Substitutions in an antibody Fv modelled against a phage gp6-like head-tail connector protein

The starting design is an antibody Fv whose heavy chain (HC) lies along the C-terminal strand of a phage gp6-like head-tail connector protein from Bacilli, while its light chain (LC) meets an acidic patch and a hydrophobic helix surface.

Target sequence: MLQIDNVDSIKKAIRVDHDYDDDLIMQVYLPGAVNEVKSAVSLDEEDRDFYEDNPTFNLAVLNTIAHHYDNRSITSNEQAFEIPASSTKLIQTLRANLTKWRKENIEVIADES

Starting design: VH: EVQLVQSGAEVKKPGSSVKVSCKASGYTFVSAYLHWVRQAPGQSLEWIGYINRRSGETDYNQKFKNRATLTVDNPTNTAYMELSSLRSEDTAFYYCVNWRSSFYYWGQGTLVTVSS VL: DIQLTQSPSTLSASVGDRVTITCRASESISSTFFNYLTWFQQKPGKAPKLLMYATDKLASGVPSRFSGSGSGTEFTLTISSLQPDDFATYYCQQRRIRSASFGQGTKVEVK

Structure prediction before any mutation:
């Protein structure tokens, strides 16, 4: 499984071949991308398990990191803060998958009253 | 509130089997995953395995894989943990547990005593 | 399998003391987006009671004298001013949707 908490895996996925920005990637771009994707899907604490080992989520985060990293020298903030079009489709897929995940992984217990 | 009510204490001989029940009742949303955990007297907690009550999917801690069997009876909201080939070191409190991120619902525990 | 090791195994303390319990994981269990470490309090003859979840969040009804912290492989539970009700055994737990492991416990007892 592609891991998004390993700087070497992230660098390979976003095509960075140096070590200069490792701390910046792990401390700024990664947390920012995670927050952006979760904010678009769900920040509900009870949905946290949905993101566990989730390839669609991992790809959305990597695409967001790549976008922000590639645009780090752009003078327009509008381009730097936009979620890329490929991540928009992934976010829509994640929203649909979350609905299905809740249905399959959360039961309703009703009493007899 | 969700309540997990387990069957009563059991005394078993080595080599036999035990089957502990766990019945869920209440009114709220719970995880489809029901976990089983045990605790020998004065010892740490030990995870046995889970069953997804909706799909029937199970998986086990490797230590118990060949001796434990988890099942459900969905019409009665009752889950079962069966442990075979009992040994004295299987003497423990056995718990069913339903958890989500911020909520944990524990059964009251079932003492299983294995003695000759 | 992630192994959790607590220290100390037993801790003698007096009411009013600051108590710190450590839980060490055999491999990293938290990241910027997954905090799965949980703390339980257990008194004799009772099932464990949820104390902390997501490393640093208090469970409902837990007094603010309890706090949690940590990341990666090392996590702590702190009781800022020990009360008589706090003499108990404390367990850390790592959990995922399909698995869990527990620390061996730390007994906090009267000095």

Numbering is sequential along each chain, and residues without an HC or LC label belong to the target. CDR-H1 pairs backbone to backbone with N105, E107, I109 and D111, and CDR-H3 gathers around E45 and E46. LC R95 and LC R96 form salt bridges with D49, E52 and D53, and LC F33 rests on I4, L30 and V34. All structures and binding outcomes here are computed, and none has been tested experimentally. Each mutant is built on and compared with the current lead, initially the starting design.

Combining HC S101→G, LC Y36→F and LC R95→Y reduces predicted binding. The original residues hydrogen-bond to the E45 backbone, pack on R48 and pair with D49, respectively. The mutant has no reliable pose, so which contacts survive is unknown.

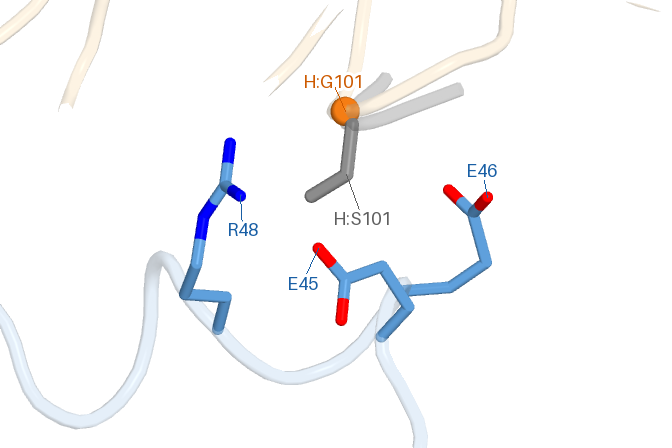
HC S101→G near E45, E46 and R48, overlaid on the earlier design's pose, with the old side chain gray, the new one orange and target residues blue. Each close-up shows one of several predicted models, with close polar atoms joined by dashes; the description keeps to bonds found in a majority of the models.

With HC S55→K, HC E57→K and LC R95→Y, predicted affinity falls sharply. Neither CDR-H2 position has a steady contact beforehand, whereas tyrosine removes the charge that pairs with D49. That loss may matter, but the mutant cannot be placed with confidence.

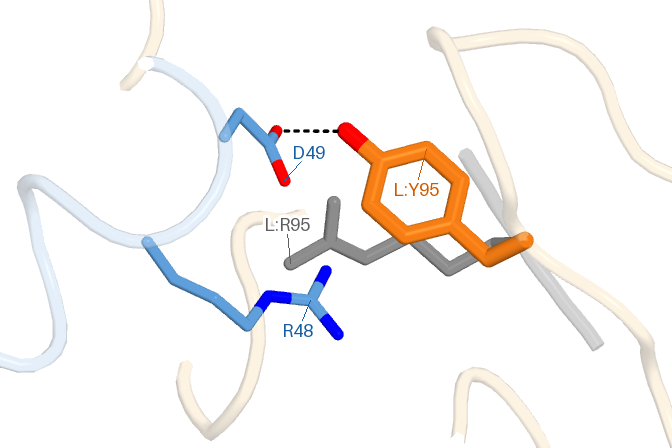
LC R95→Y beside R48 and D49.

The mutant carrying HC F29→E, HC R54→K and LC I97→R ranks higher and becomes the current lead. HC K54 keeps the arginine's hydrogen bond to the K103 backbone, adds one to the I106 backbone and packs on E107 instead of E104, plausibly securing the strand. HC E29 retains I106 but releases V108, and LC R97 gives up contacts with D49 and E52 to graze D53. Elsewhere, LC R98 gains a hydrogen bond to N105. No single substitution can be credited.

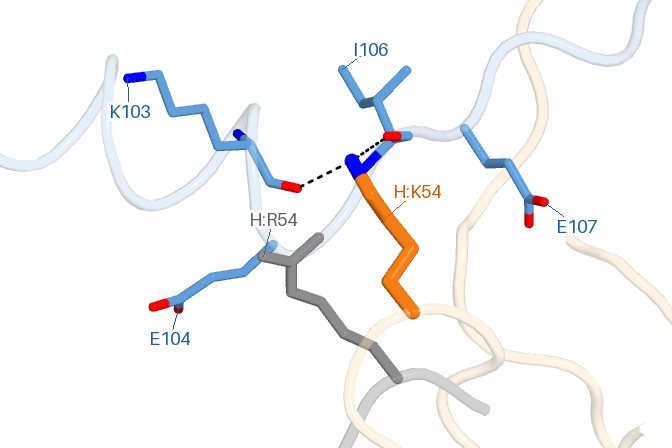
HC R54→K with K103, E104, I106 and E107.

HC S31→Y, LC F34→I and LC A54→G make the modelled interaction much weaker. Where serine only brushes N105 and E107, the tyrosine packs on W101 and hydrogen-bonds to D49, while the LC sites change little. HC S101 stops packing on E46 and LC R98 loses N105, suggesting that the large ring may unsettle neighbouring loops.

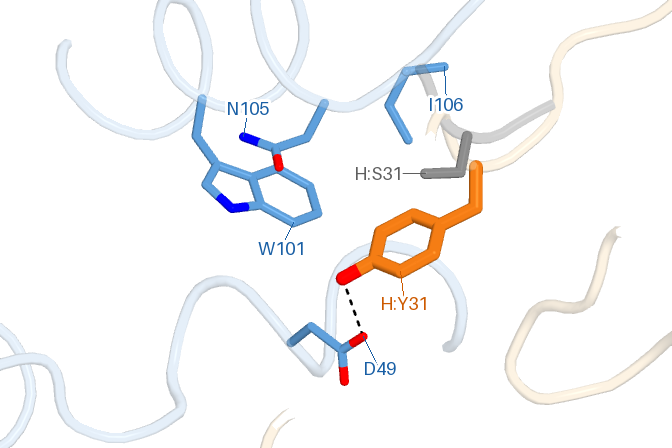
HC S31→Y among D49, W101, N105 and I106.

Predicted affinity is lower with HC R100→N and HC F103→Y. The asparagine trades packing on E46 and I106, and a salt bridge with E46, for a hydrogen bond to the E45 backbone. The tyrosine hydroxyl adds a bond to E46, but HC S101 loses its bonds to E45 and E46, so the new polar contacts apparently fail to compensate.

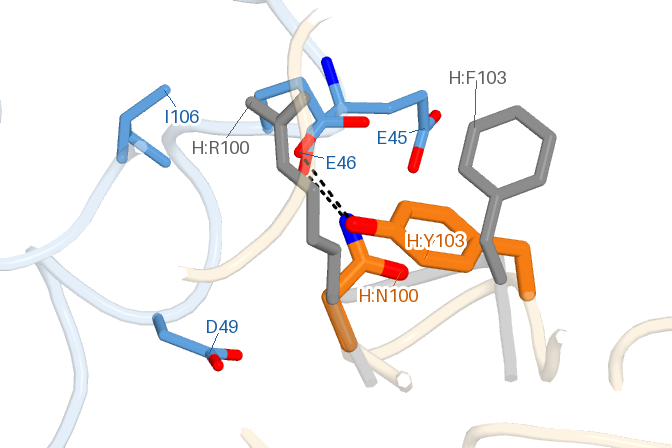
HC R100→N and HC F103→Y with E45, E46, D49 and I106.

HC Y27→S, HC S31→K and LC R97→G together reduce predicted binding greatly. They remove a ring lying on A110 and D111, put a long charged chain near N105 and delete the arginine beside D53. Without a dependable pose, the cause remains open.

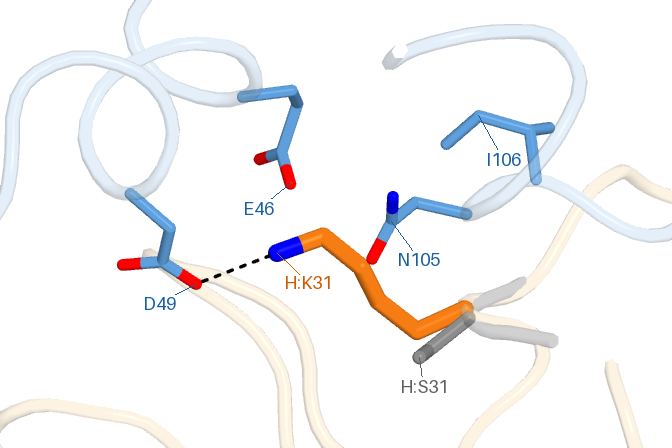
HC S31→K near E46, D49, N105 and I106.

A mutant with HC Y27→L, HC E29→R and HC R100→K ranks lower. The leucine hardly reaches A110 and D111, on which the tyrosine packs. HC R29 keeps I106 but sits near the like charge of R102. The lysine, although still positive, loses the salt bridge with E46, and HC S102 also loses its bonds there. Looser packing and repulsion could both contribute.

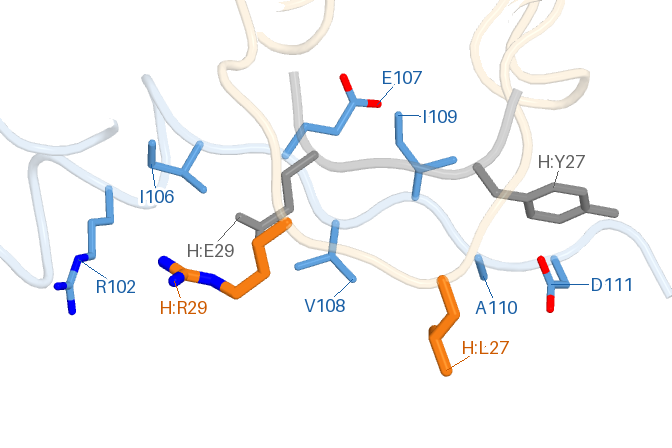
HC E29→R and HC Y27→L beside R102 and the stretch from I106 to D111.

Under HC V30→M, HC R100→V and LC R96→N, predicted affinity falls steeply. All three replace engaged residues: the valine on E107 and I109, the HC arginine on E46 and I106, and the LC arginine paired with D53. The model finds no convincing placement to separate their effects.

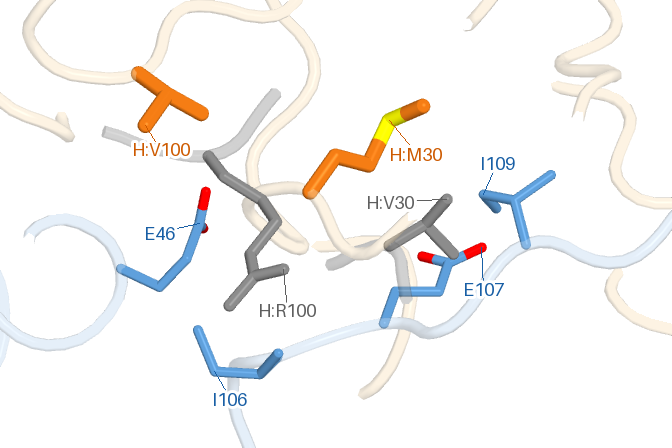
HC V30→M and HC R100→V with E46, I106, E107 and I109.

With HC T28→G, HC S101→A and LC T32→I, predicted binding is improved, and this mutant becomes the current lead. HC G28 keeps the backbone pairing with I109, which needs no side chain. HC A101 loses serine's bond to E45 but still holds E46 and now packs on R48. LC I32 brings a previously idle position onto L30 and P31, a likely hydrophobic gain. The improvement comes despite HC R100 losing its salt bridge with E46.

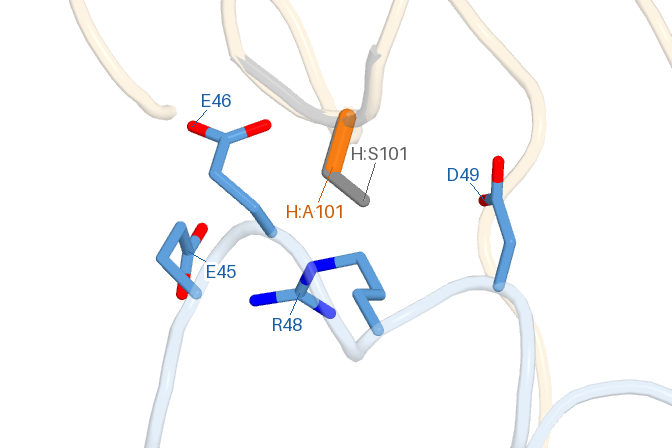
HC S101→A with E45, E46, R48 and D49.

Predicted affinity rises with LC F34→E and LC T55→A, and both are carried forward. The glutamate exchanges ring packing on E52 for a salt bridge with R48, a basic residue amid acidic ones. LC R96 and LC R97 also gain salt bridges with E52 and D53, respectively. Since LC position 55 has no steady contact before or after, the glutamate is the likelier contributor.

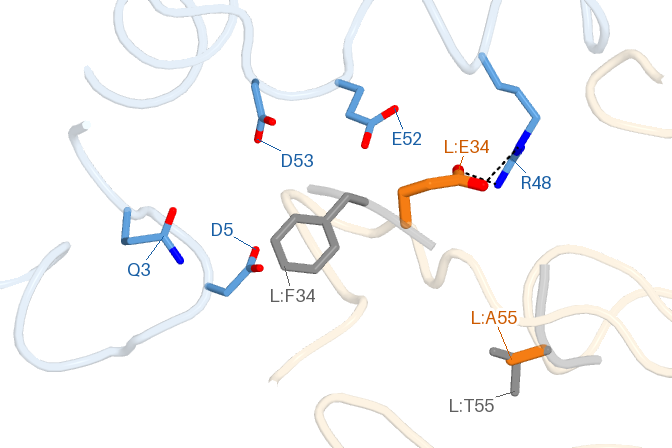
LC F34→E and LC T55→A with Q3, D5, R48, E52 and D53.

The modelled interaction gets weaker with HC S102→T, LC A54→E and LC R98→S. The threonine preserves serine's bonds to E46, and LC E54 gains a salt bridge with R48, albeit close to the like charge of E45. However, LC S98 drops the bond to N105, and LC R95 and LC R96 lose their salt bridges, which probably outweighs the gain.

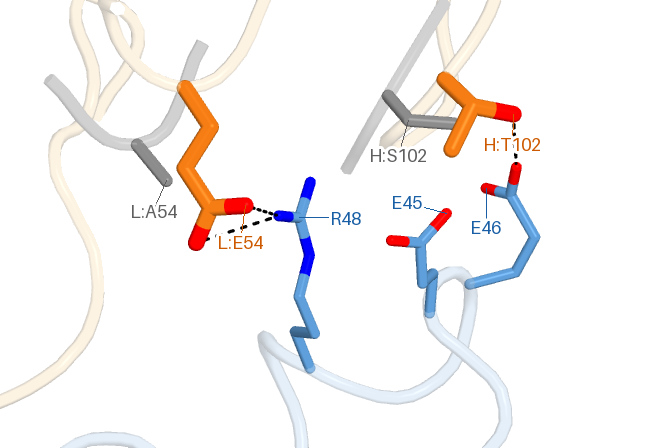
HC S102→T and LC A54→E with E45, E46 and R48.

HC G26→P, LC S31→L and LC Y36→L give a mutant that ranks far lower. Both leucines pack on E52, as previously only the tyrosine does. Proline, which has no amide hydrogen, touches I109 but loses glycine's backbone pairing with D111. Nearby packing on A110 and E107 also disappears, consistent with CDR-H1 loosening from the strand.

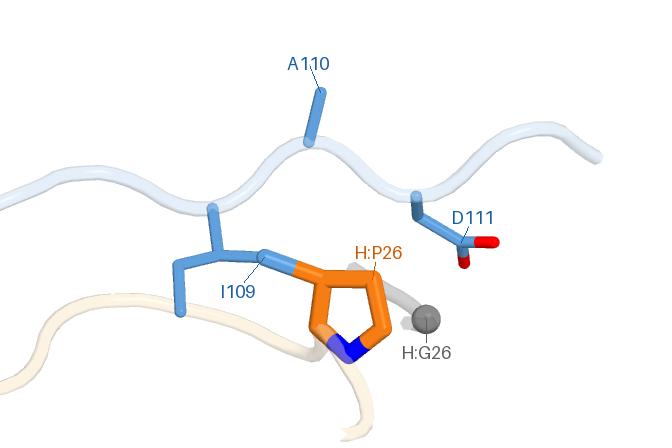
HC G26→P beside I109, A110 and D111.

Predicted binding is essentially unchanged by HC Y33→S, LC F33→L and LC A54→E, so the current lead stays. The tyrosine has only glancing contacts to lose. Leucine covers L30 and V34 as phenylalanine does and adds P31, suggesting that aromaticity is dispensable here. LC E54 pairs with R48 while LC E34 ceases to, an apparently even exchange.

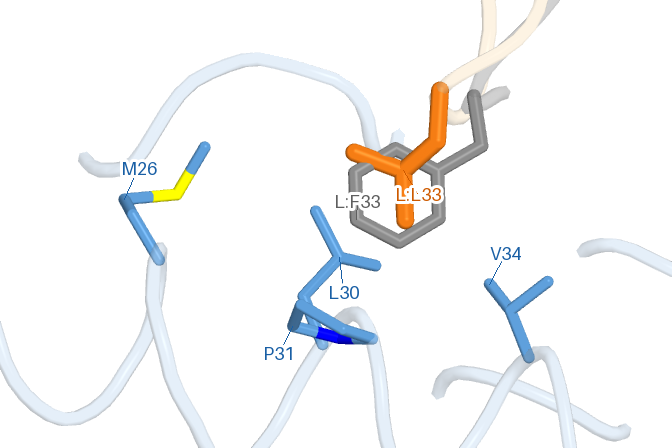
LC F33→L against M26, L30, P31 and V34.

For HC S31→N, HC S102→M and LC Y53→W, predicted affinity is much lower. The asparagine remains peripheral. Methionine and tryptophan both pack on E45, but the hydrogen bonds from HC S102 to E46 and LC Y53 to E45 vanish. These carboxylates seem better served by hydroxyls than by bulk.

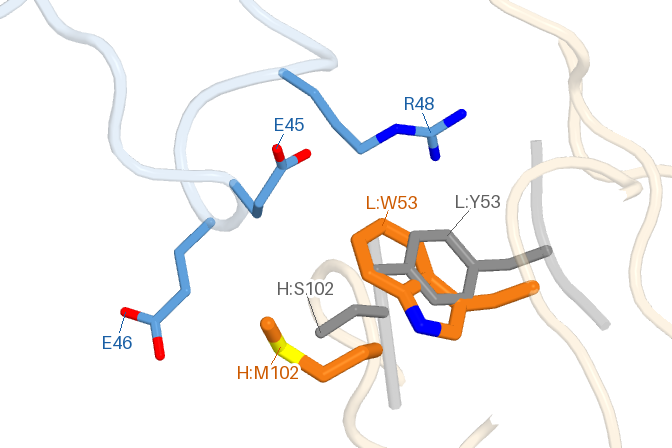
LC Y53→W and HC S102→M with E45, E46 and R48.

HC E29→S, HC V30→T and LC R97→I markedly weaken the modelled interaction. The serine packs on V108 instead of I106. Threonine keeps the backbone pairing with E107 but loses valine's packing on E107 and I109, while isoleucine swaps the D53 salt bridge for packing on D49 and E52. CDR-H3 also loses hydrogen bonds to E46, so the cost is probably shared.

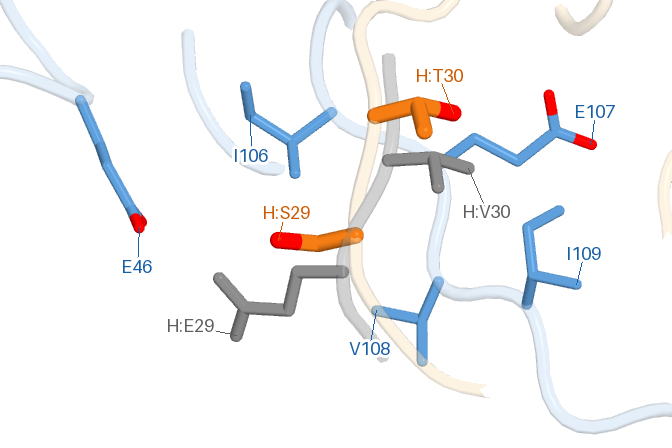
HC V30→T and HC E29→S with E46 and I106 through I109.

The mutant with HC S31→N, HC R100→H and LC I32→L ranks about level and is not adopted. The asparagine again barely engages, and histidine keeps the packing on E46 without I106, so arginine appears replaceable there. The leucine moves from I4, the isoleucine's partner in the current lead, onto L2, Q3, N58 and L62, perhaps offsetting lost backbone bonds to E46.

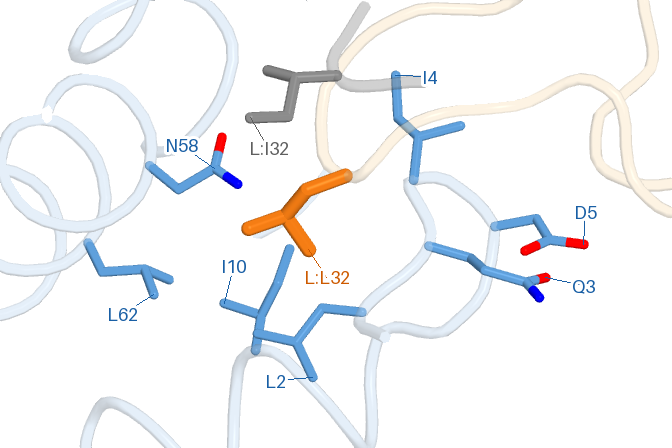
LC I32→L among L2, Q3, I4, D5, I10, N58 and L62.

With LC S30→A, LC S31→N and LC R95→Y, predicted binding is strongly reduced. Neither serine has a steady contact, and their replacements add almost nothing. The tyrosine forfeits the D49 salt bridge without finding another partner, and LC R97 loses its backbone bond to E52. Every mutant containing LC R95→Y ranks lower, implicating it even though it never appears alone.

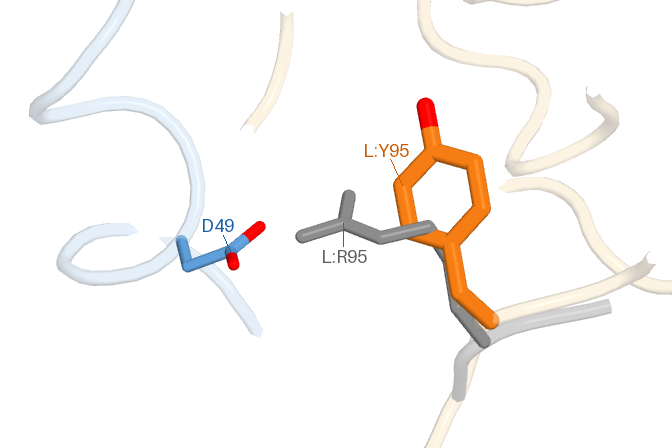
LC R95→Y beside D49.

The best design overall ranks far above the start and has a confidently predicted interface. It carries HC T28→G, HC F29→E, HC R54→K, HC S101→A, LC T32→I, LC F34→E, LC T55→A and LC I97→R.

Final design: VH: EVQLVQSGAEVKKPGSSVKVSCKASGYGEVSAYLHWVRQAPGQSLEWIGYINRKSGETDYNQKFKNRATLTVDNPTNTAYMELSSLRSEDTAFYYCVNWRASFYYWGQGTLVTVSS VL: DIQLTQSPSTLSASVGDRVTITCRASESISSIFENYLTWFQQKPGKAPKLLMYAADKLASGVPSRFSGSGSGTEFTLTISSLQPDDFATYYCQQRRRRSASFGQGTKVEVK

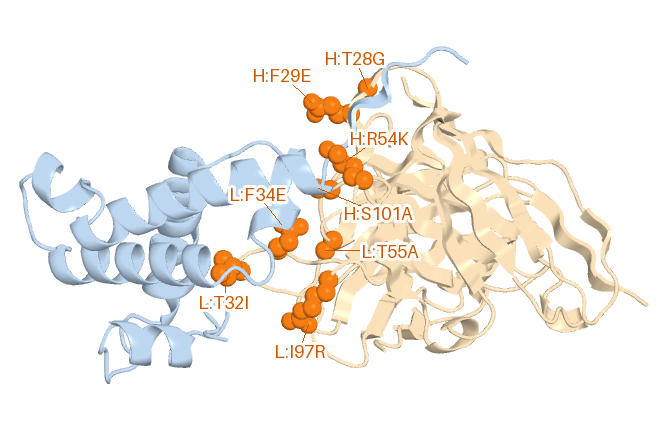
The whole final complex, with the target pale blue, the binder pale orange and side chains that differ from the start as orange spheres.

Although inferred from combined substitutions, the predictions favor a consistent pattern. The strand from N105 to D111 suits backbone pairing through HC G26, HC G28, HC V30 and HC A32, supported by the HC Y27 ring, valine packing at HC position 30, and basic HC R53 and HC K54. Around E45 and E46, they favor a small residue such as alanine at HC position 101 and hydroxyls at HC S102 and LC Y53. The acidic D49, E52 and D53 call for arginines at LC positions 95 to 97, with LC R98 reaching N105. R48 suits one acidic partner, and the surface around I4, L30 and V34 suits hydrophobic side chains at LC positions 32 and 33. The predictions weigh against proline at HC position 26, large residues at HC positions 31 and 102, positive charge near R102, and stripping arginines from CDR-L3.